Researcher: The target is an oxidoreductase molybdopterin-binding domain-containing protein from Halomonas: MAATVLRRYMRSYPWRSWVLGVGLGVLLTPTTSMAETLRLIDGDDTKAISVDQLRQQSNHQFDLFDPYQGESVTMRGMPFKDFLTRHFGRVPTTLSFTAWDGYQVTLDGWEDANWYLVTIEDDQPLTLRSRGPVRLVERDYANRDVNNLREFNNWIWMIRSIEAVGSS

The starting design is a 116-residue nanobody: QVQLQESGGGLVQAGGSLRLSCAASGNTDDIFYLGWYRQAPGKEREFVAGIRVGGTNYADSVKGRFTISRDNAKNTVYLQMNSLKPEDTAVYYCAAFTEDKVDLYWGQGTQVTVSS

Backbone model:
Amino acid sequence: MAATVLRRYMRSYPWRSWVLGVGLGVLLTPTTSMAETLRLIDGDDTKAISVDQLRQQSNHQFDLFDPYQGESVTMRGMPFKDFLTRHFGRVPTTLSFTAWDGYQVTLDGWEDANWYLVTIEDDQPLTLRSRGPVRLVERDYANRDVNNLREFNNWIWMIRSIEAVGSS
Amino acid sequence: QVQLQESGGGLVQAGGSLRLSCAASGNTDDIFYLGWYRQAPGKEREFVAGIRVGGTNYADSVKGRFTISRDNAKNTVYLQMNSLKPEDTAVYYCAAFTEDKVDLYWGQGTQVTVSS
């Protein structure tokens, strides 16, 4: 059972036949819930914000050539500095980010108003495949060389959690 | 459906090198991410390195020592591990994200033991 379906998970079930009887082709690859939340950690305080809530609050739209995609993208998000003030009550100096793949990075510089949390690209909610559900990008990178991805190393994708580290 | 099979583990002295391989089979066109993870005895599984279109990421503890790479023609991801330390002793797992679910597909693991 497990290995055969390889995933070994789960299903061996008449409901698949039942679903086929419904005839909705859109159901061929349903995205199961990832708990679509962004976890925020501030000392002993931990809270989770739904990504749906973040998408509803993503009311800043801008066009940006995305060096990681190699094309222009219409992004929707919110100013990161405003997000931090709202949810941490301050702009922490140092933040530690964890991605859904477990990647972790600790960075400074959040007083810079150029940072945006992005949840929507080209009118589509971000997914793990499209570097979402939440990304951190710079809206204006001036004259940086878009062919030199090292200049964009501090952009973060697939964000699962943000932790304030130390004192601000 | 994706299957992942790791190989290349073993016993090595500190300072040595190993190269792990992870062969992917099944619906491999749906894979958009491959990564290496490790779990030492009594510890939680932790991220080591990941690769996808657009770049690679590494845990701080392995930067400069480990290199992840992918051979798309063979659907195989590698982890070149250099300058190994006893702290690198763990079971190493390959993992993948695919379009069909939000959780990682996992391999079965390969033991790496670094003796002092």
């Amino acid at each position: 059972m497990a290995a055969t379906v390889l995933r070994r998970y789960m299903r061996s079930y008449p409901w698949r036949s039942w679903v086929l009887g419904v005839g909705l082709g859109v159901l061929l690859t349903p995205t199961t819930s990832m708990a679509e939340t962004l976890r925020l950690i501030d000392g002993d305080d931990t809270k989770a914000i739904s990504v749906d809530q973040l998408r509803q609050q993503s009311n800043h739209q801008f066009d940006l050539f995305d060096p990681y995609q190699g094309e222009s993208v219409t992004m929707r998000g919110m100013p990161f500095k405003d997000f931090l003030t709202r949810h941490f009550g301050r702009v922490p100096t140092t933040l530690s980010f964890t991605a859904w793949d477990g990647y972790q990075v600790t960075l400074d510089g959040w007083e810079d108003a150029n940072w945006y949390l992005v949840t929507i690209e080209d009118d589509q909610p971000l997914t793990l495949r499209s570097r979402g559900p939440v990304r951190l990008v710079e809206r204006d990178y001036a004259n940086r060389d878009v062919n030199n991805l090292r200049e964009f190393n501090n952009w973060i994708w697939m964000i699962r959690s943000i932790e304030a580290v130390g004192s601000s | 459906q994706v299957q992942l099979q790791e190989s290349g583990g073993g016993l090595v002295q500190a300072g040595g090198s190993l190269r792990l391989s992870c062969a992917a089979s099944g619906n491999t066109d749906d894979i958009f991410y491959l990564g290496w993870y490790r779990q030492a005895p009594g510890k939680e599984r932790e991220f080591v390195a990941g690769i996808r279109v657009g770049g690679t990421n590494y845990a701080d503890s392995v930067k400069g020592r480990f290199t992840i790479s992918r051979d798309n023609a063979k659907n195989t991801v590698y982890l070149q591990m250099n300058s190994l330390k006893p702290e690198d002793t763990a079971v190493y797992y390959c993992a993948a994200f695919t379009e069909d679910k939000v959780d990682l597909y996992w391999g079965q693991g390969t033991q790496v033991t670094v003796s002092s």

How does it sit on the target?

Modeller: All structures and outcomes here are computed, with no measurements behind them. Numbering runs sequentially along each chain, not by an antibody scheme.

The nanobody sits mostly against target loops. Its Y33 and framework Y37 hydrogen-bond to target D101, while framework F47 covers target D101, G102 and Y103. Binder F32 and F97 meet target L128, binder R52 hydrogen-bonds to the backbone there, and binder E99 forms a salt bridge with target R129.

Researcher: What happens to binding in the I31→S variant?

Modeller: It is predicted to fall sharply. I31, in CDR1, only grazes target R129, yet serine leaves no reliable pose. That faint contact doesn't explain the loss.

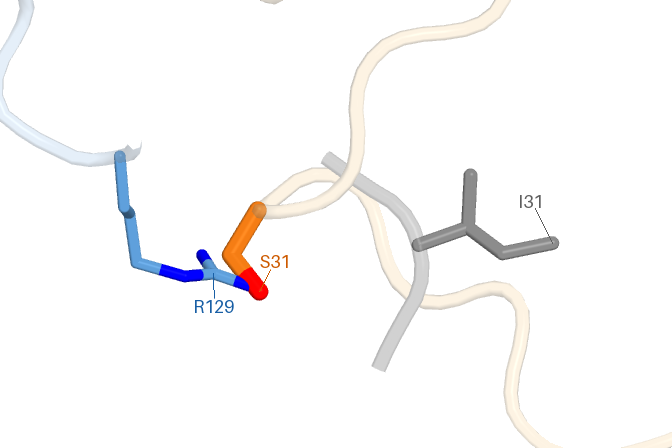
I31→S near target R129, with the old side chain gray, the new one orange and target residues blue. The close-ups each come from a single predicted structure, whose polar contacts are dashed; some don't hold up in repeat predictions, and the text doesn't count them.

Researcher: In which direction does E99→P/V102→A push binding?

Modeller: Downward, in the prediction. In CDR3, proline rests against target L128 and R129 but cannot keep glutamate's salt bridge. Binder position 102 trades target M34 for W100 in a different pose. Losing the charge may matter, though this step doesn't separate the replacements.

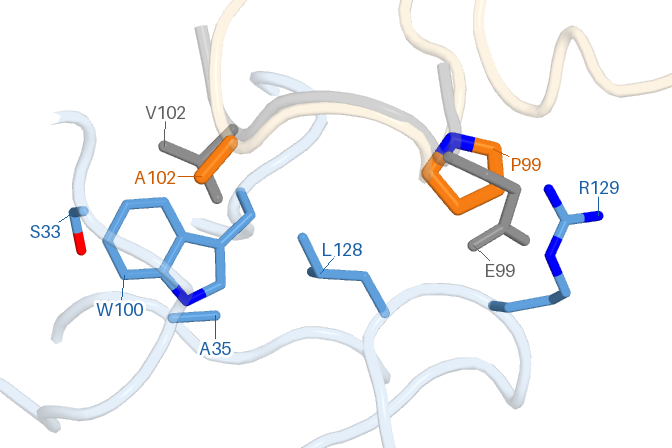
E99→P/V102→A with target W100, L128 and R129.

Researcher: How does N57→S stack up against the reference, the best design so far?

Modeller: Far behind on predicted binding. N57, in CDR2, lies against target Y103, and serine yields no dependable pose. The shorter side chain may not reach that ring.

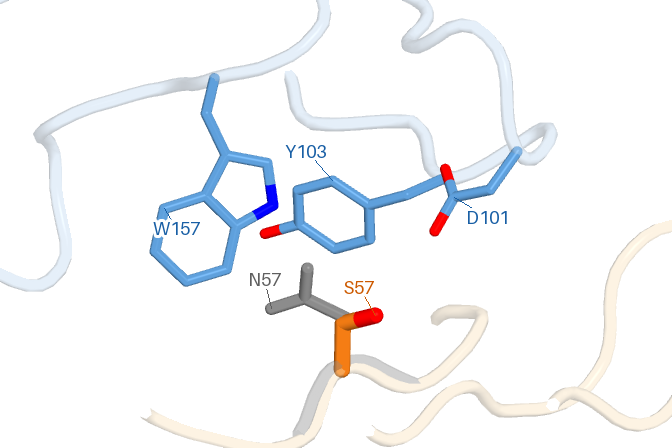
N57→S with target D101, Y103 and W157.

Researcher: Following K101→M, how does the binder compare with the reference?

Modeller: It is expected to bind much worse, with no trustworthy pose. Binder K101, in CDR3, has no consistent target contact, so the contacts offer no explanation.

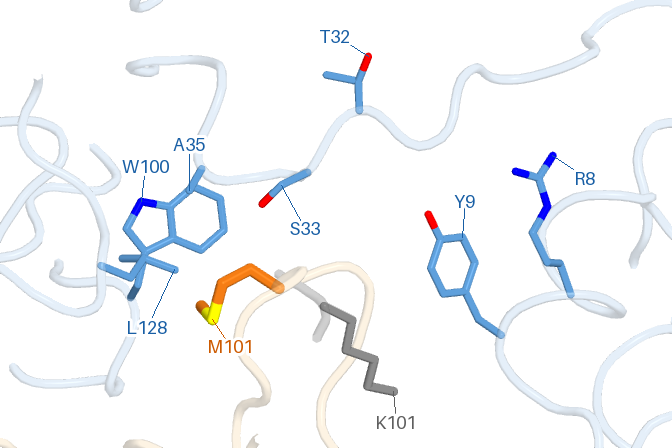
K101→M with target T32, W100 and L128.

Researcher: Tell me whether V102→T gains or loses affinity.

Modeller: It gains predicted affinity and becomes the reference. Valine lies against target M34, whereas threonine brushes target T32 and L128 in a shifted pose. A similarly sized but more polar side chain may suit this lightly contacting spot.

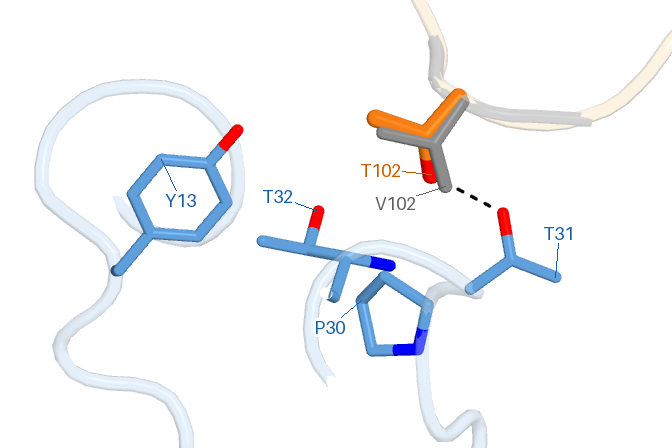
V102→T with target Y13, P30, T31 and T32.

Researcher: Is F32→N/F97→L/D100→L a stronger binder than the reference, or a weaker one?

Modeller: A much weaker one, as modelled, without a credible pose. It removes the F32 ring from target L128 and R129, and the F97 ring from target W100, D101, L128 and M158. Binder D100 has no regular partner. Lost aromatic packing is a plausible cause, but no replacement is isolated here.

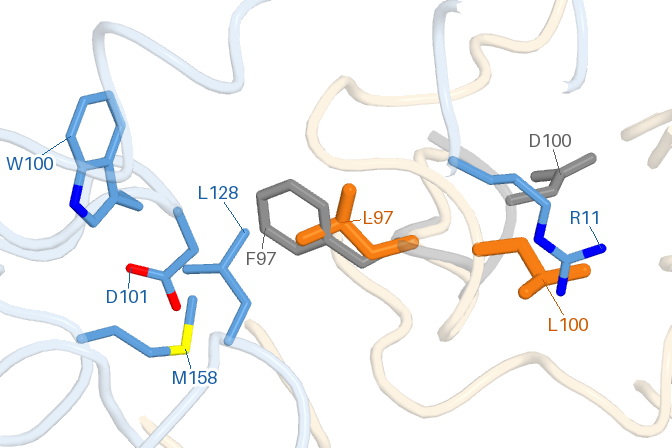
F97→L/D100→L with target R11, W100, L128 and M158.

Researcher: What happens to binding with E99→Q/T102→P?

Modeller: It likely drops steeply, and no convincing pose is predicted. Glutamine lacks the charge that pairs with target R129, while proline replaces a lightly touching threonine and constrains the CDR3 backbone. Either could be responsible.

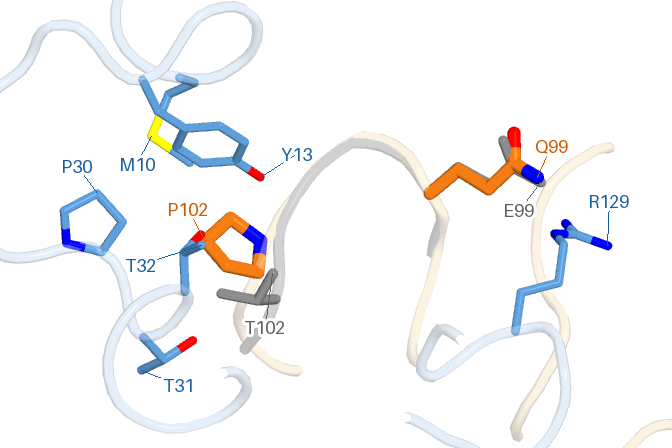
E99→Q/T102→P with target P30, T32 and R129.

Researcher: Which way does D100→L alone push binding?

Modeller: Far downward in the prediction, leaving no reliable pose. So this replacement is damaging even with F32 and F97 intact. Binder D100 lacks a lasting target contact; it might instead support the shape of CDR3.

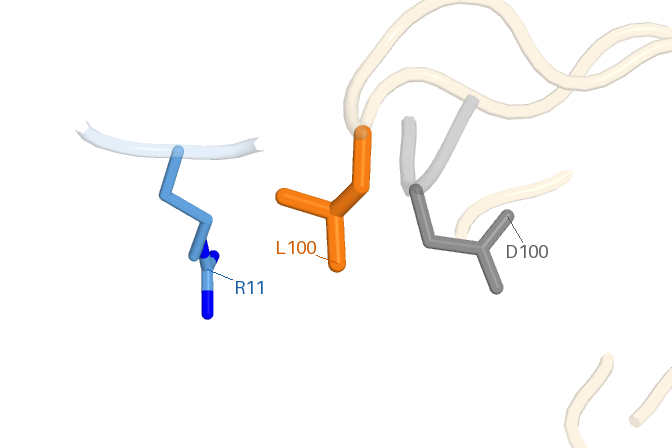
D100→L with target R11.

Researcher: How does F32→E/N57→D/T102→A stack up against the reference?

Modeller: Far behind on computed binding, with no settled placement. Acids replace the residues lying against target L128, R129 and Y103, and alanine removes threonine's hydroxyl. Burying charge against leucine or tyrosine may be costly, but the blame cannot be divided.

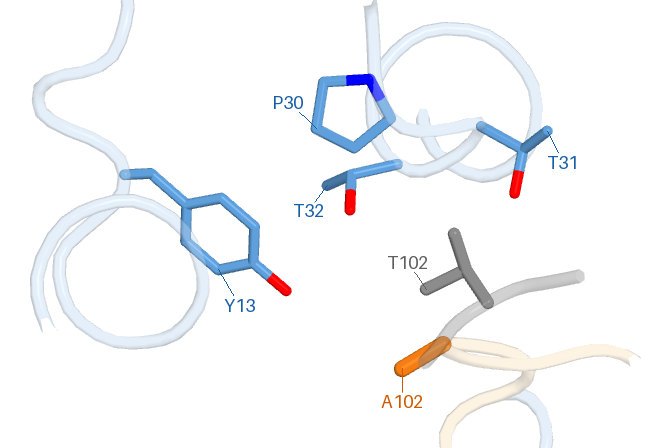
T102→A with target Y13, P30, T31 and T32.

Researcher: Following G54→R/G55→S/F97→D, how does the binder compare?

Modeller: It is predicted to bind much worse, with no dependable pose. In CDR2, G54 skims target Y68, R131 and L149, and G55 skims target W157. Added side chains might strain that loop, while aspartate seems ill suited to the largely hydrophobic patch under binder F97.

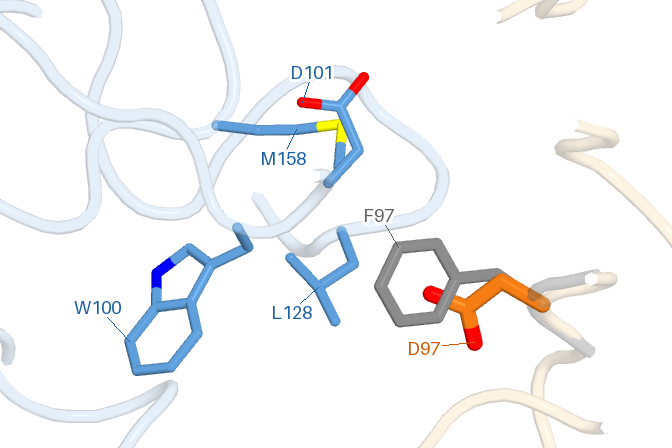
F97→D with target W100, D101, L128 and M158.

Researcher: Does R52→K gain or lose affinity?

Modeller: It loses a great deal of predicted affinity, and no clear pose remains. Binder R52 hydrogen-bonds to the backbone of target L128 and R129 and rests on target W157 and R131, despite the latter's like charge. Lysine keeps the charge but lacks the flat guanidinium group, which suggests charge alone is insufficient.

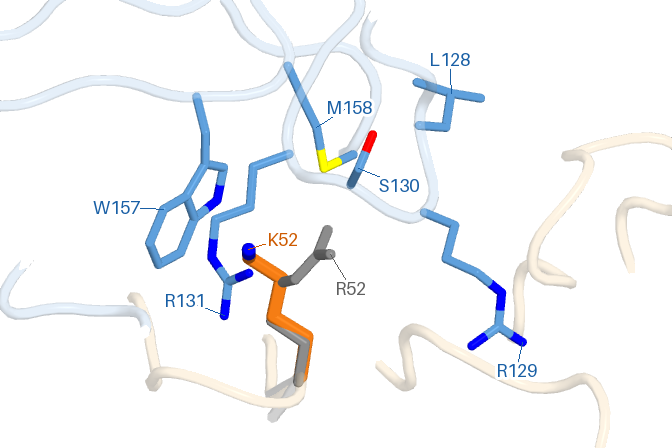
R52→K with target L128, R129, R131 and W157.

Researcher: Which better describes R52→L/N57→Y, stronger or weaker?

Modeller: Much weaker, by prediction, with no credible pose. Leucine cannot supply arginine's hydrogen bonds to the target backbone, and tyrosine adds rigid bulk beside target Y103. Either or both may contribute.

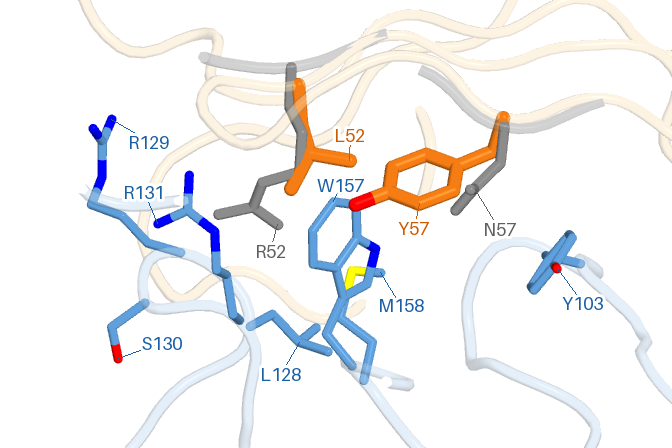
R52→L/N57→Y with target Y103, R131 and W157.

Researcher: What happens to binding with N57→R?

Modeller: It is predicted to rise, and R57 joins T102 in the reference. Arginine keeps the contact with target Y103, adds target W157 and hydrogen-bonds to the backbone of target W155. Its flexible length and flat, charged tip probably suit this aromatic patch, consistent with short serine faring poorly.

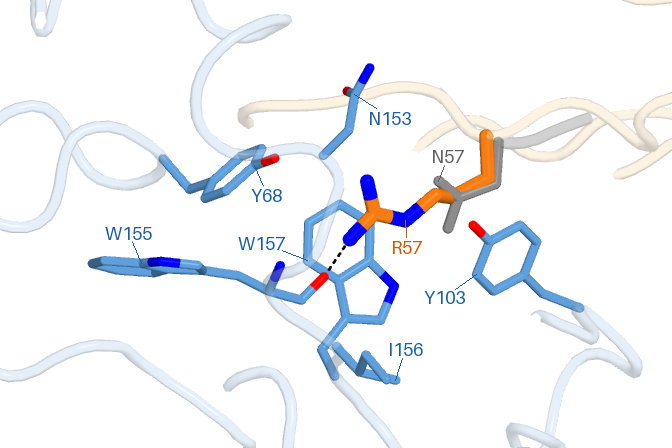
N57→R with target Y103, W155 and W157.

Researcher: In which direction does R52→F/E99→D push binding?

Modeller: Upward, as computed, and both replacements carry forward. F52 gives up arginine's hydrogen bonds and lies against target M158, while D99 retains the salt bridge to target R129. Binder R57 gains a salt bridge with target D101, and binder V53 loses its backbone hydrogen bond to target R131. A flat, neutral ring may preserve packing while easing repulsion from that arginine, though neither replacement is tested alone.

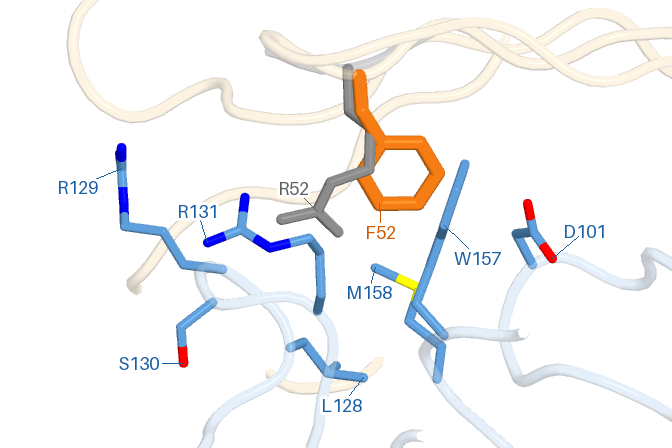
R52→F with target R129, R131, W157 and M158.

Researcher: How does D29→S/Y33→T/T102→I stack up against the reference?

Modeller: Far behind on predicted binding, in a different pose. Binder position 29 loses its faint touch on target R129, and position 102 moves from target L128 to M34 and W100. Binder T33 still hydrogen-bonds to target D101, so keeping that bond is not enough. The contacts single out no culprit.

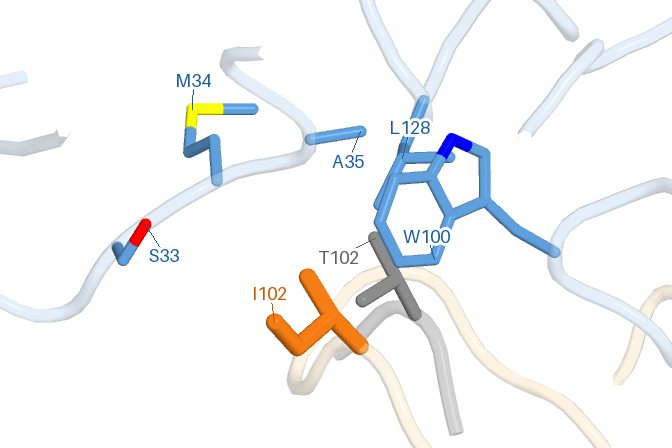
T102→I with target M34, W100 and L128.

Researcher: Following D29→F/D30→S/V53→G, how does the binder compare?

Modeller: It is expected to bind better and becomes the reference. In CDR1, F29 grazes target R129 as aspartate does, while S30 keeps only a light touch where D30 has a backbone hydrogen bond. In CDR2, G53 brushes target R131, whereas valine has no steady partner. These contacts don't account for the gain.

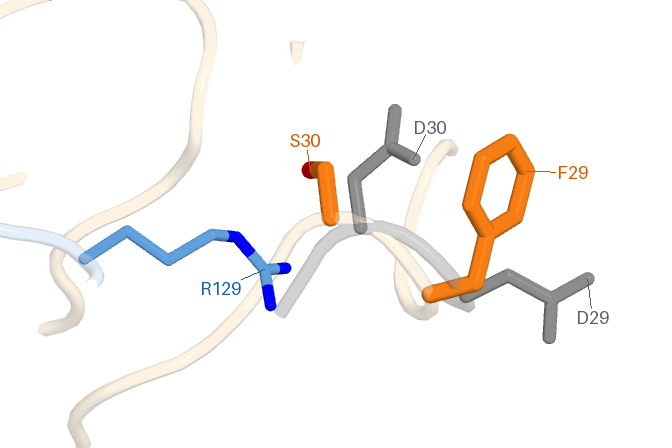
D29→F/D30→S with target R129.

Researcher: Tell me whether Y33→R gains or loses affinity.

Modeller: It loses heavily in predicted affinity, so the reference stands. Arginine replaces tyrosine's hydrogen bond to target D101 with a salt bridge, but the pose shifts. Binder R57 loses its own bridge to that aspartate, and its hydrogen bond moves from the backbone of target W157 to W155. Binder T102 also leaves target A35. The two arginines may be competing for one acid.

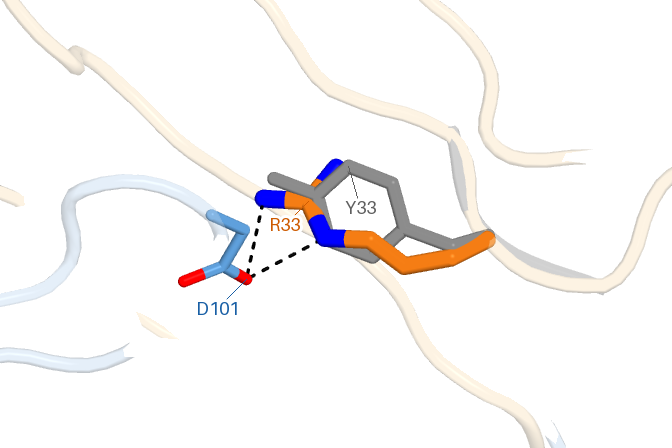
Y33→R with target D101.

Researcher: Which design comes out best overall?

Modeller: The one carrying D29→F/D30→S/R52→F/V53→G/N57→R/E99→D/V102→T. It is predicted to bind far better than the start, with a confidently modelled interface: QVQLQESGGGLVQAGGSLRLSCAASGNTFSIFYLGWYRQAPGKEREFVAGIFGGGTRYADSVKGRFTISRDNAKNTVYLQMNSLKPEDTAVYYCAAFTDDKTDLYWGQGTQVTVSS

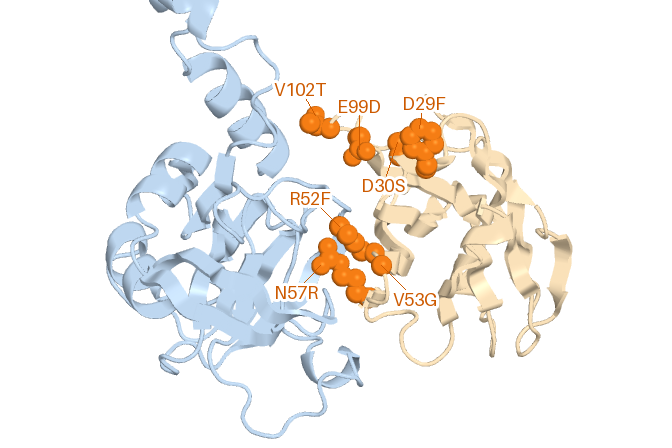
The final complex, with the target pale blue, the binder pale orange and side chains that differ from the start as orange spheres.

Researcher: What does this target want from a binder?

Modeller: The predictions favor aromatic packing flanked by complementary charges. Binder F32, F52 and F97 together cover target W100, L128, W157 and M158, while binder Y33, Y37 and F47 surround target D101. A long, positive side chain at binder position 57 reaches target D101, Y103 and W157, and an acid at position 99 pairs with target R129. Threonine is preferred to valine at position 102.

On the binder, they disfavor serine at 57, lysine at 52 and arginine at 33 alongside R57. They also favor keeping I31, D100 and K101, where the single replacements tried are very costly despite little direct contact with the target.